The target is protein GrpE from the Parcubacteria group.

Target sequence: MSEQEQSIEEMKAERDKYLAGWQRAQADYENLKRETAARNGQLSQMVLEAMLMEMLPILDSVQLALAHAPEPPPKADTPMAWKDWVDGIRHIERHFADSFRQLGVDAVDALGKPFDPAFMEAVGEAAGASEGEVVEVKQAGYRIGEKCLRPAKVIVSKI

Starting binder sequence: SFSRQSIEFLLDLIEKFEKIIKKQAKKIRQLVEEVENDPDMPPEMKREDIREIAKPFRKNLNFLLPLLSLVTRVAIREVRRS

Predicted starting complex, target first:
Amino acid sequence: MSEQEQSIEEMKAERDKYLAGWQRAQADYENLKRETAARNGQLSQMVLEAMLMEMLPILDSVQLALAHAPEPPPKADTPMAWKDWVDGIRHIERHFADSFRQLGVDAVDALGKPFDPAFMEAVGEAAGASEGEVVEVKQAGYRIGEKCLRPAKVIVSKI
Amino acid sequence: SFSRQSIEFLLDLIEKFEKIIKKQAKKIRQLVEEVENDPDMPPEMKREDIREIAKPFRKNLNFLLPLLSLVTRVAIREVRRS
Repeated sequence: MSEQEQSIEEMKAERDKYLAGWQRAQADYENLKRETAARNGQLSQMVLEAMLMEMLPILDSVQLALAHAPEPPPKADTPMAWKDWVDGIRHIERHFADSFRQLGVDAVDALGKPFDPAFMEAVGEAAGASEGEVVEVKQAGYRIGEKCLRPAKVIVSKI
Repeated sequence: SFSRQSIEFLLDLIEKFEKIIKKQAKKIRQLVEEVENDPDMPPEMKREDIREIAKPFRKNLNFLLPLLSLVTRVAIREVRRS
């Protein structure tokens, strides 16, 4: 073989080596992009759920205020002032609940249902007609799709 | 009195909303900082990740700000009544 023919073959082999290296680097880059996109989707969902969890005590406070709204004072301002306050708090609760529903957050349907440890936490027992049914809801639970955001705290029937 | 208790409850509720917004903003800054400090990530990917981290915070602000406005309006009404 001539020196020129051997030199050309060496340049072709070096080109093929760089081409293979470039193809491998391209594949590695595409795999990294795919992994990063998947990680970001999981991170975005985890952050959203953590934010929603932090808002639940506020909703609990609003619901507690509605459940234990003070009776109208006998000689307070007017019955209308008390009614306006309760209506304002109820409006806040409805807006909160509607916004949750739009984000896919629903209350756990617990009362009168069989105990379900995926969505409920038993915090006590009481006598009841049906073993293992929920007889009282002490704190509301919430779900986002099939995922438990916060379990309901319930009293379960024990025969 | 009833008016005083009503105003105090609403002001406490406003304070709780503001505290949560500050806490979430702090968490988002921490997550963004973690992405920015990743030596193995190309700058274009850092921008995409930061955009995805910001999405849930933006969704939550669209939820929280109307609620804070509503609570504030109810509180102003109670102050004017008292």

Every structure and outcome here comes from computation, with nothing measured at the bench.

## Leu13 to Tyr

What happens when the binder's Leu13 becomes Tyr? Predicted affinity decreases sharply from that of the starting design, our incumbent. Leu13, in the binder's first helix, rests against the target's Val62, whereas the mutant cannot be placed with confidence. A larger ring with a polar hydroxyl probably fits this nonpolar spot poorly.

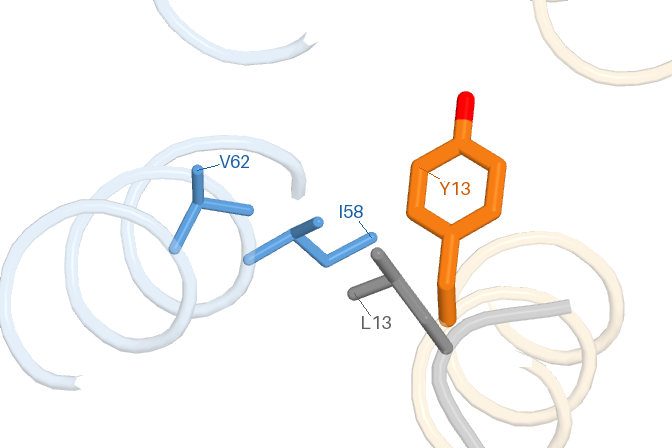
Leu13 to Tyr, overlaid on the incumbent's pose near Ile58 and Val62, with the old side chain gray, the new one orange and target residues blue. In every panel, a dashed line is a polar contact in that particular model; the text follows the consensus of the predictions, so the two can differ.

## Phe17 to Trp

One turn along, how does Phe17 to Trp fare? Computed binding goes down. Phe17 lies against the target's Ile58 and Phe96. Trp is also aromatic, but the mutant has no reliable pose, and the double ring may need more room than these neighbors allow.

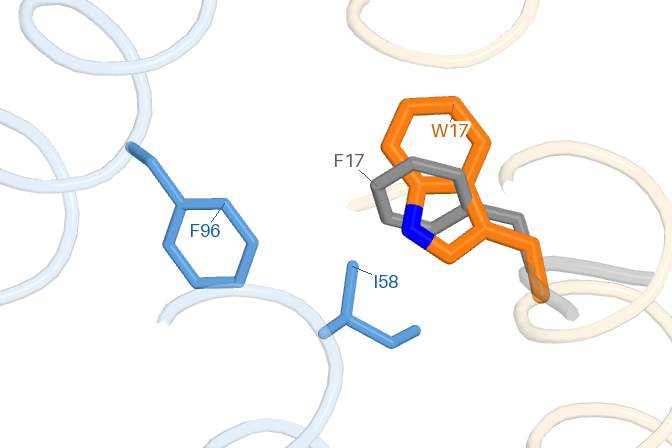
Phe17 to Trp, overlaid on the incumbent's pose beside the target's Ile58 and Phe96.

## Leu10 to Arg and Met45 to Trp

What if we combine Leu10 to Arg with Met45 to Trp? This mutant is expected to be a weaker binder, and its placement is uncertain. Leu10 grazes the target's Trp85, Ile89 and Ile92, while Met45, in the second helix, contacts the target's Leu32. Charge beside a hydrophobic patch or extra bulk at position 45 could be responsible.

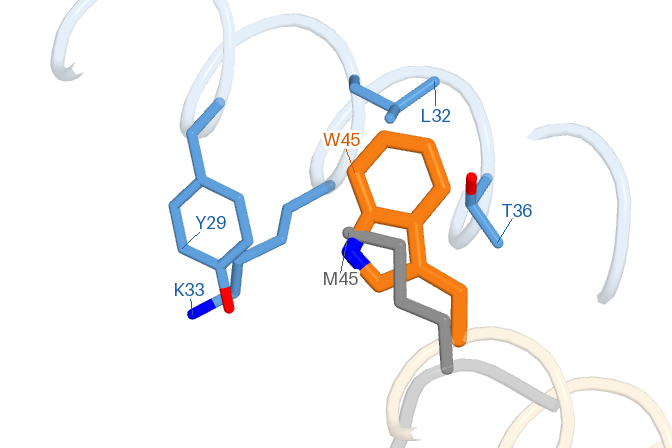
Met45 to Trp, overlaid on the incumbent's pose near the target's Tyr29, Leu32, Lys33 and Thr36.

## Leu67 to Ala

How about Leu67 to Ala, in the second helix? The predicted effect is negative. Leu67 leans on the target's His95 and Phe96, and no convincing pose emerges with Ala. A lone methyl probably leaves a gap while offering nothing in exchange.

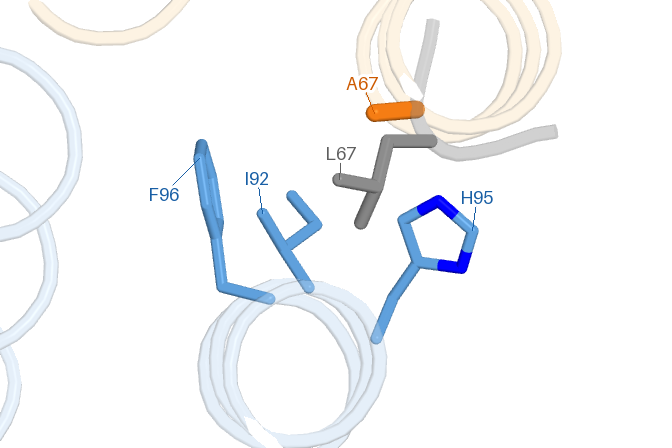
Leu67 to Ala, with the target's Ile92, His95 and Phe96.

## Arg77 to Phe

Near the binder's C-terminus, what does Arg77 to Phe do? Predicted affinity decreases, and the pose becomes uncertain. Arg77 only brushes the target's Asp84, so direct contact explains little. Losing a positive charge near that carboxylate may matter.

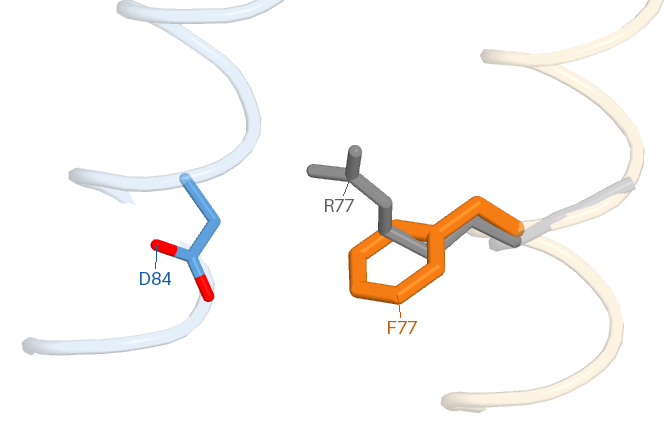
Arg77 to Phe, with the target's Asp84.

## Asn60 to Asp and Val71 to Ile

Where do Asn60 to Asp and Val71 to Ile take us together? Computed binding goes down, with no dependable pose. In the incumbent, Asn60 meets the target's Met51 and Val71 meets its Ile92. Asp puts a charge against a nonpolar surface and Ile could crowd its neighbor, but we cannot separate the two effects.

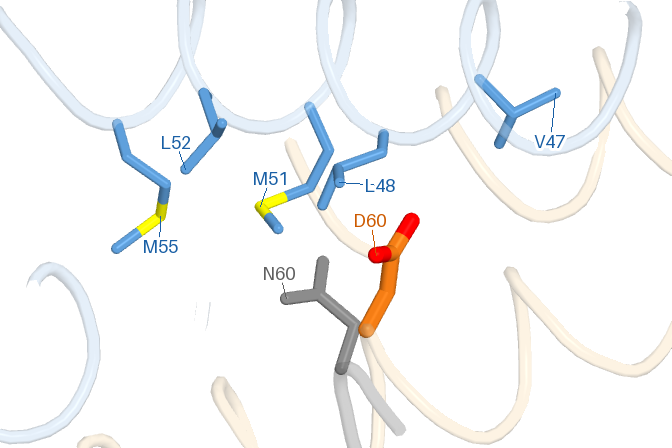
Asn60 to Asp, with the target's Val47, Leu48, Met51, Leu52 and Met55.

## Ile53 to Trp

What would you expect from Ile53 to Trp? The predicted effect is strongly negative. Ile53 makes an aliphatic contact from the second helix to the target's Leu43. The mutant finds no clear docking position, perhaps because the broad indole holds the two helices apart.

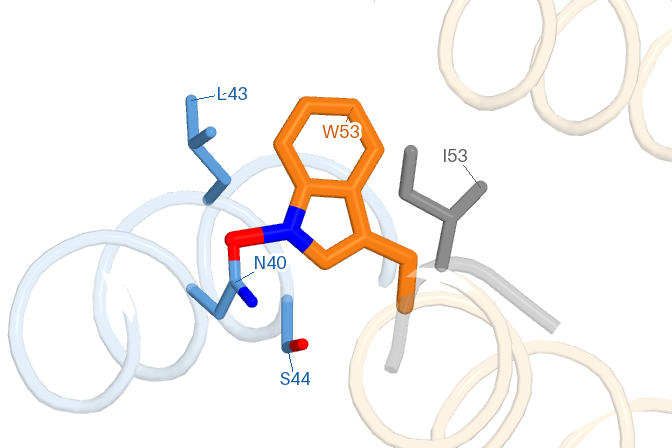
Ile53 to Trp, with the target's Asn40, Leu43 and Ser44.

## Lys59 to Trp

And Lys59 to Trp, further along that helix? The mutant is expected to be a weaker binder. Lys59 has no consistent partner on the target, and the mutant's pose is unresolved, so contacts do not explain the result.

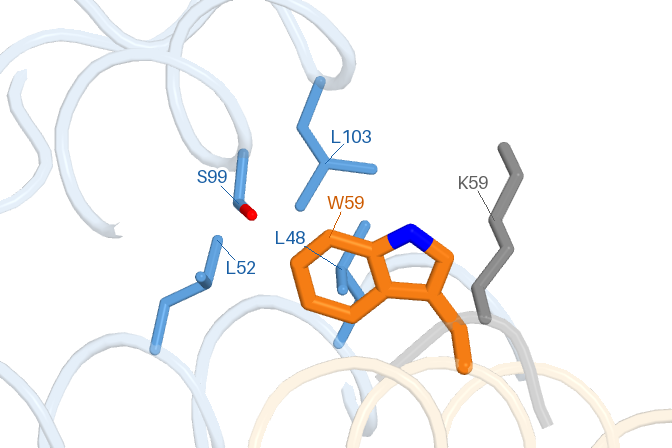
Lys59 to Trp, with the target's Leu48, Leu52, Ser99 and Leu103.

## Phe9 to Leu

Back in the first helix, what comes of Phe9 to Leu? Predicted affinity decreases. The Phe ring spans the target's Ala65 and Ile89, while Leu gives no trustworthy pose. Though still hydrophobic, it probably covers less of that surface.

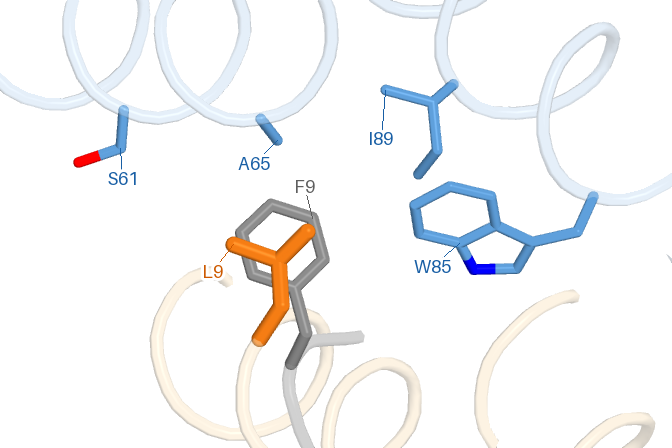
Phe9 to Leu, with the target's Ser61, Ala65, Trp85 and Ile89.

## Phe9 to Val

What, then, of Phe9 to Val? Computed binding goes down here too, again without a settled pose. Val is shorter still and less suited to a helix. Both mutants suggest that bridging the target's Ala65 and Ile89 takes the reach or flat face of Phe.

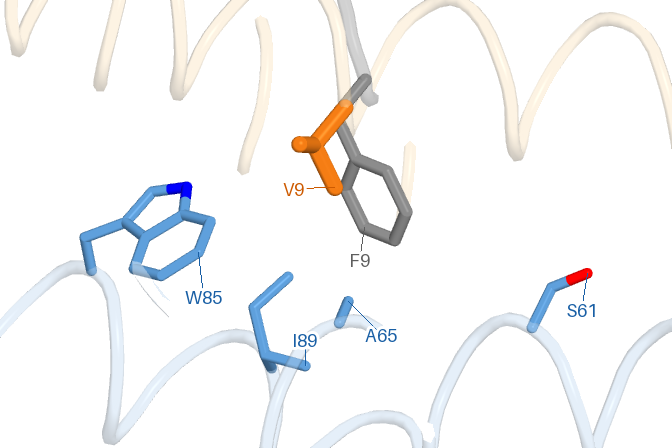
Phe9 to Val, with the target's Ser61, Ala65, Trp85 and Ile89.

## Ile20 to Val and Leu67 to Asn

Suppose we pair Ile20 to Val with Leu67 to Asn? Predicted affinity increases, and this mutant becomes the incumbent. Ile20 touched the target's Met55 and Ile58; Val keeps only Ile58. Asn67 stays against the target's Phe96 and adds hydrogen bonds to that residue's backbone and to His95 and Ser99. An amide can satisfy these polar groups as neither Leu nor Ala can, which may explain the gain, although neither mutation is tested alone.

Elsewhere, the binder's Asn60, Leu70 and Val74 pick up the target's Met55, His95 and Ile92, respectively. The binder's Lys16 loses its contact with Ile58, as does its Glu78 with Trp85.

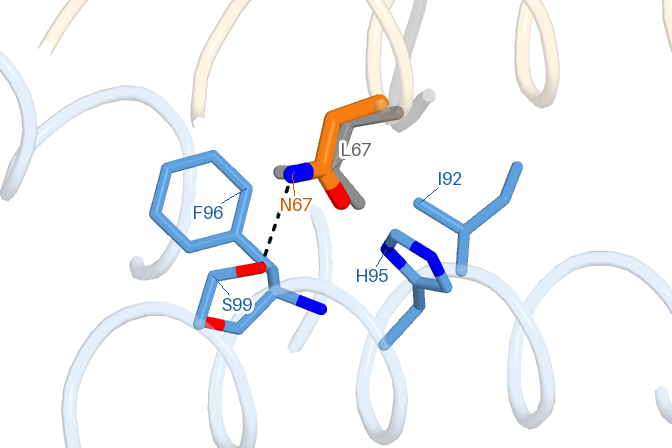
Leu67 to Asn, with the target's Ile92, His95, Phe96 and Ser99.

## Met41 to Leu

In the loop between the binder's helices, what does Met41 to Leu bring? The predicted effect is positive, so Leu41 joins Val20 and Asn67 in the incumbent. Met41 just grazes the target's Arg39, and Leu has no lasting target contact. The interface offers no explanation; an effect on the loop itself is possible.

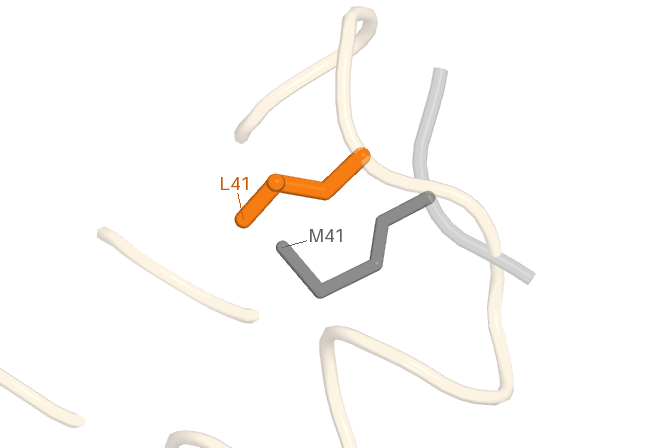
Met41 to Leu, with the previous binder overlaid on the new pose and no target residue near enough to draw.

## Glu44 to Phe and Pro56 to Phe

How does the second helix respond to Glu44 to Phe plus Pro56 to Phe? Computed binding goes down steeply, leaving the pose in doubt. Glu44 has no regular target partner, but Pro56 nestles against the target's Ser44, Val47 and Leu48. Replacing it could crowd that site or alter the helix's bend, though the mutation at 44 may contribute.

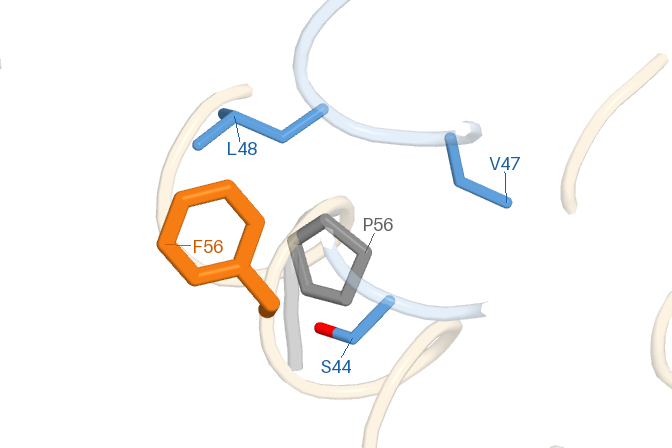
Pro56 to Phe, overlaid on the incumbent's pose near the target's Ser44, Val47 and Leu48.

## Val20 to His

What follows from Val20 to His? This mutant is expected to be a much weaker binder. Val20 sits against the target's Ile58, and His yields no credible pose. Since both Ile and Val are accommodated here, the site seems to prefer a branched hydrocarbon to a polar ring.

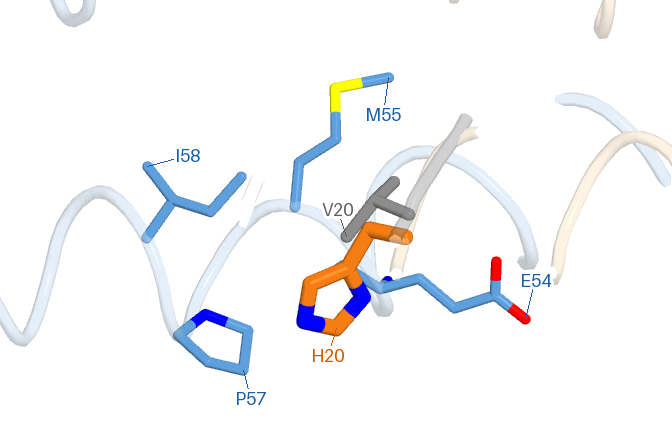
Val20 to His, overlaid on the incumbent's pose near the target's Glu54, Met55, Pro57 and Ile58.

## Leu70 to Phe and Arg77 to Glu

What about Leu70 to Phe together with Arg77 to Glu? Predicted affinity decreases greatly, and the mutant cannot be positioned reliably. Leu70 fits among the target's His91, Ile92 and His95, where Phe may be too bulky. Arg77 skims the target's Asp84 and Gly88, and Glu could be repelled by the aspartate. That would agree with Arg77 to Phe, but either mutation might dominate.

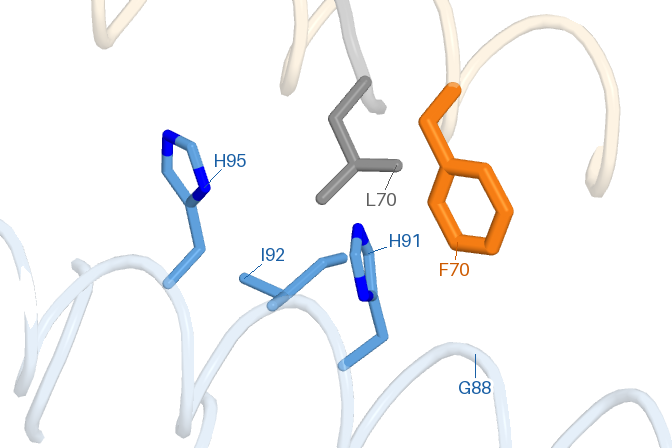
Leu70 to Phe, with the target's Gly88, His91, Ile92 and His95.

## Asp49 to Ser

What does Asp49 to Ser do in the second helix? Computed binding goes up substantially, making this mutant the incumbent. Asp49 forms a salt bridge with the target's Arg39; Ser gives that up and hydrogen-bonds to the target's Asn40. The binder's Met45 also gains contacts with the target's Tyr29 and Lys33. A smaller, neutral side chain may let this end of the helix settle closer, outweighing the lost charge pair.

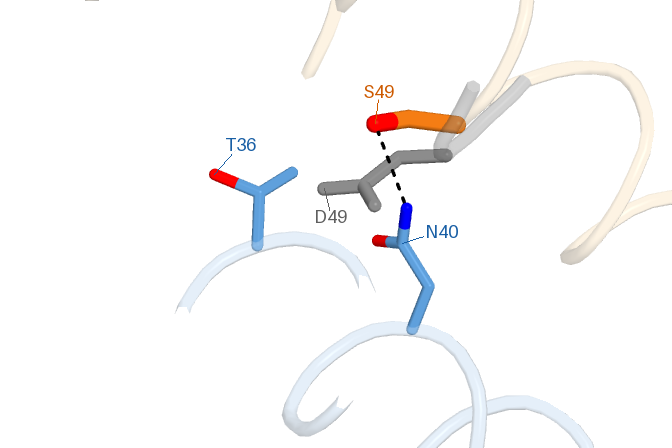
Asp49 to Ser, with the previous binder overlaid on the new pose, near the target's Thr36 and Asn40.

## What this target wants

The best design overall carries Ile20 to Val, Met41 to Leu, Asp49 to Ser and Leu67 to Asn. It is expected to be a much stronger binder than the starting design, and its interface is modelled with confidence.

Final binder sequence: SFSRQSIEFLLDLIEKFEKVIKKQAKKIRQLVEEVENDPDLPPEMKRESIREIAKPFRKNLNFLLPNLSLVTRVAIREVRRS

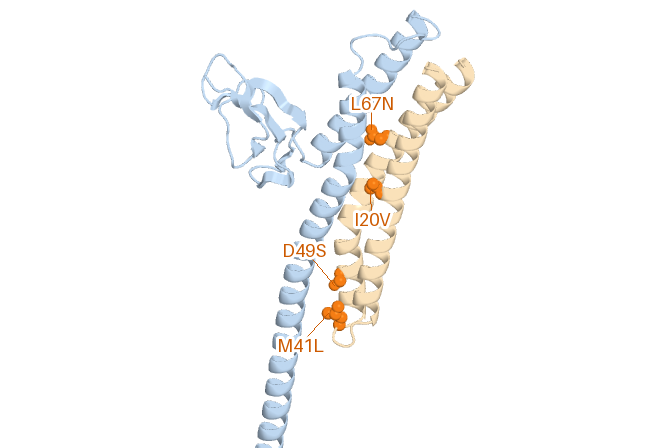
The final complex, with the target pale blue, the binder pale orange and side chains that differ from the start as orange spheres.

The predictions favor a hydrophobic face with closely matched side-chain sizes. On the binder's first helix, that means Phe9 against the target's Ala65 and Ile89, Leu13 against Val62, Phe17 against Ile58 and Phe96, and a branched aliphatic residue at 20 against Ile58. On the second, they favor Ile53 against the target's Leu43 and, less certainly, keeping Met45, Pro56 and Leu70.

They also favor neutral hydrogen-bonding side chains where the target offers partners: Ser49 for its Asn40 and, with Val20 alongside, Asn67 for its His95, Ser99 and Phe96 backbone. Leu is preferred in the binder's loop at 41, and Arg at 77. The modelled interface also includes the binder's Phe2 and Ser6 on the target's Trp85, and salt bridges from the binder's Lys23 to Glu54 and Arg81 to Asp84, none tested by mutation.

What should we avoid? The predictions argue against shrinking Phe9, cutting position 67 back to Ala, and adding aromatic bulk, since every mutant that introduces a new aromatic ring is computed to bind more weakly.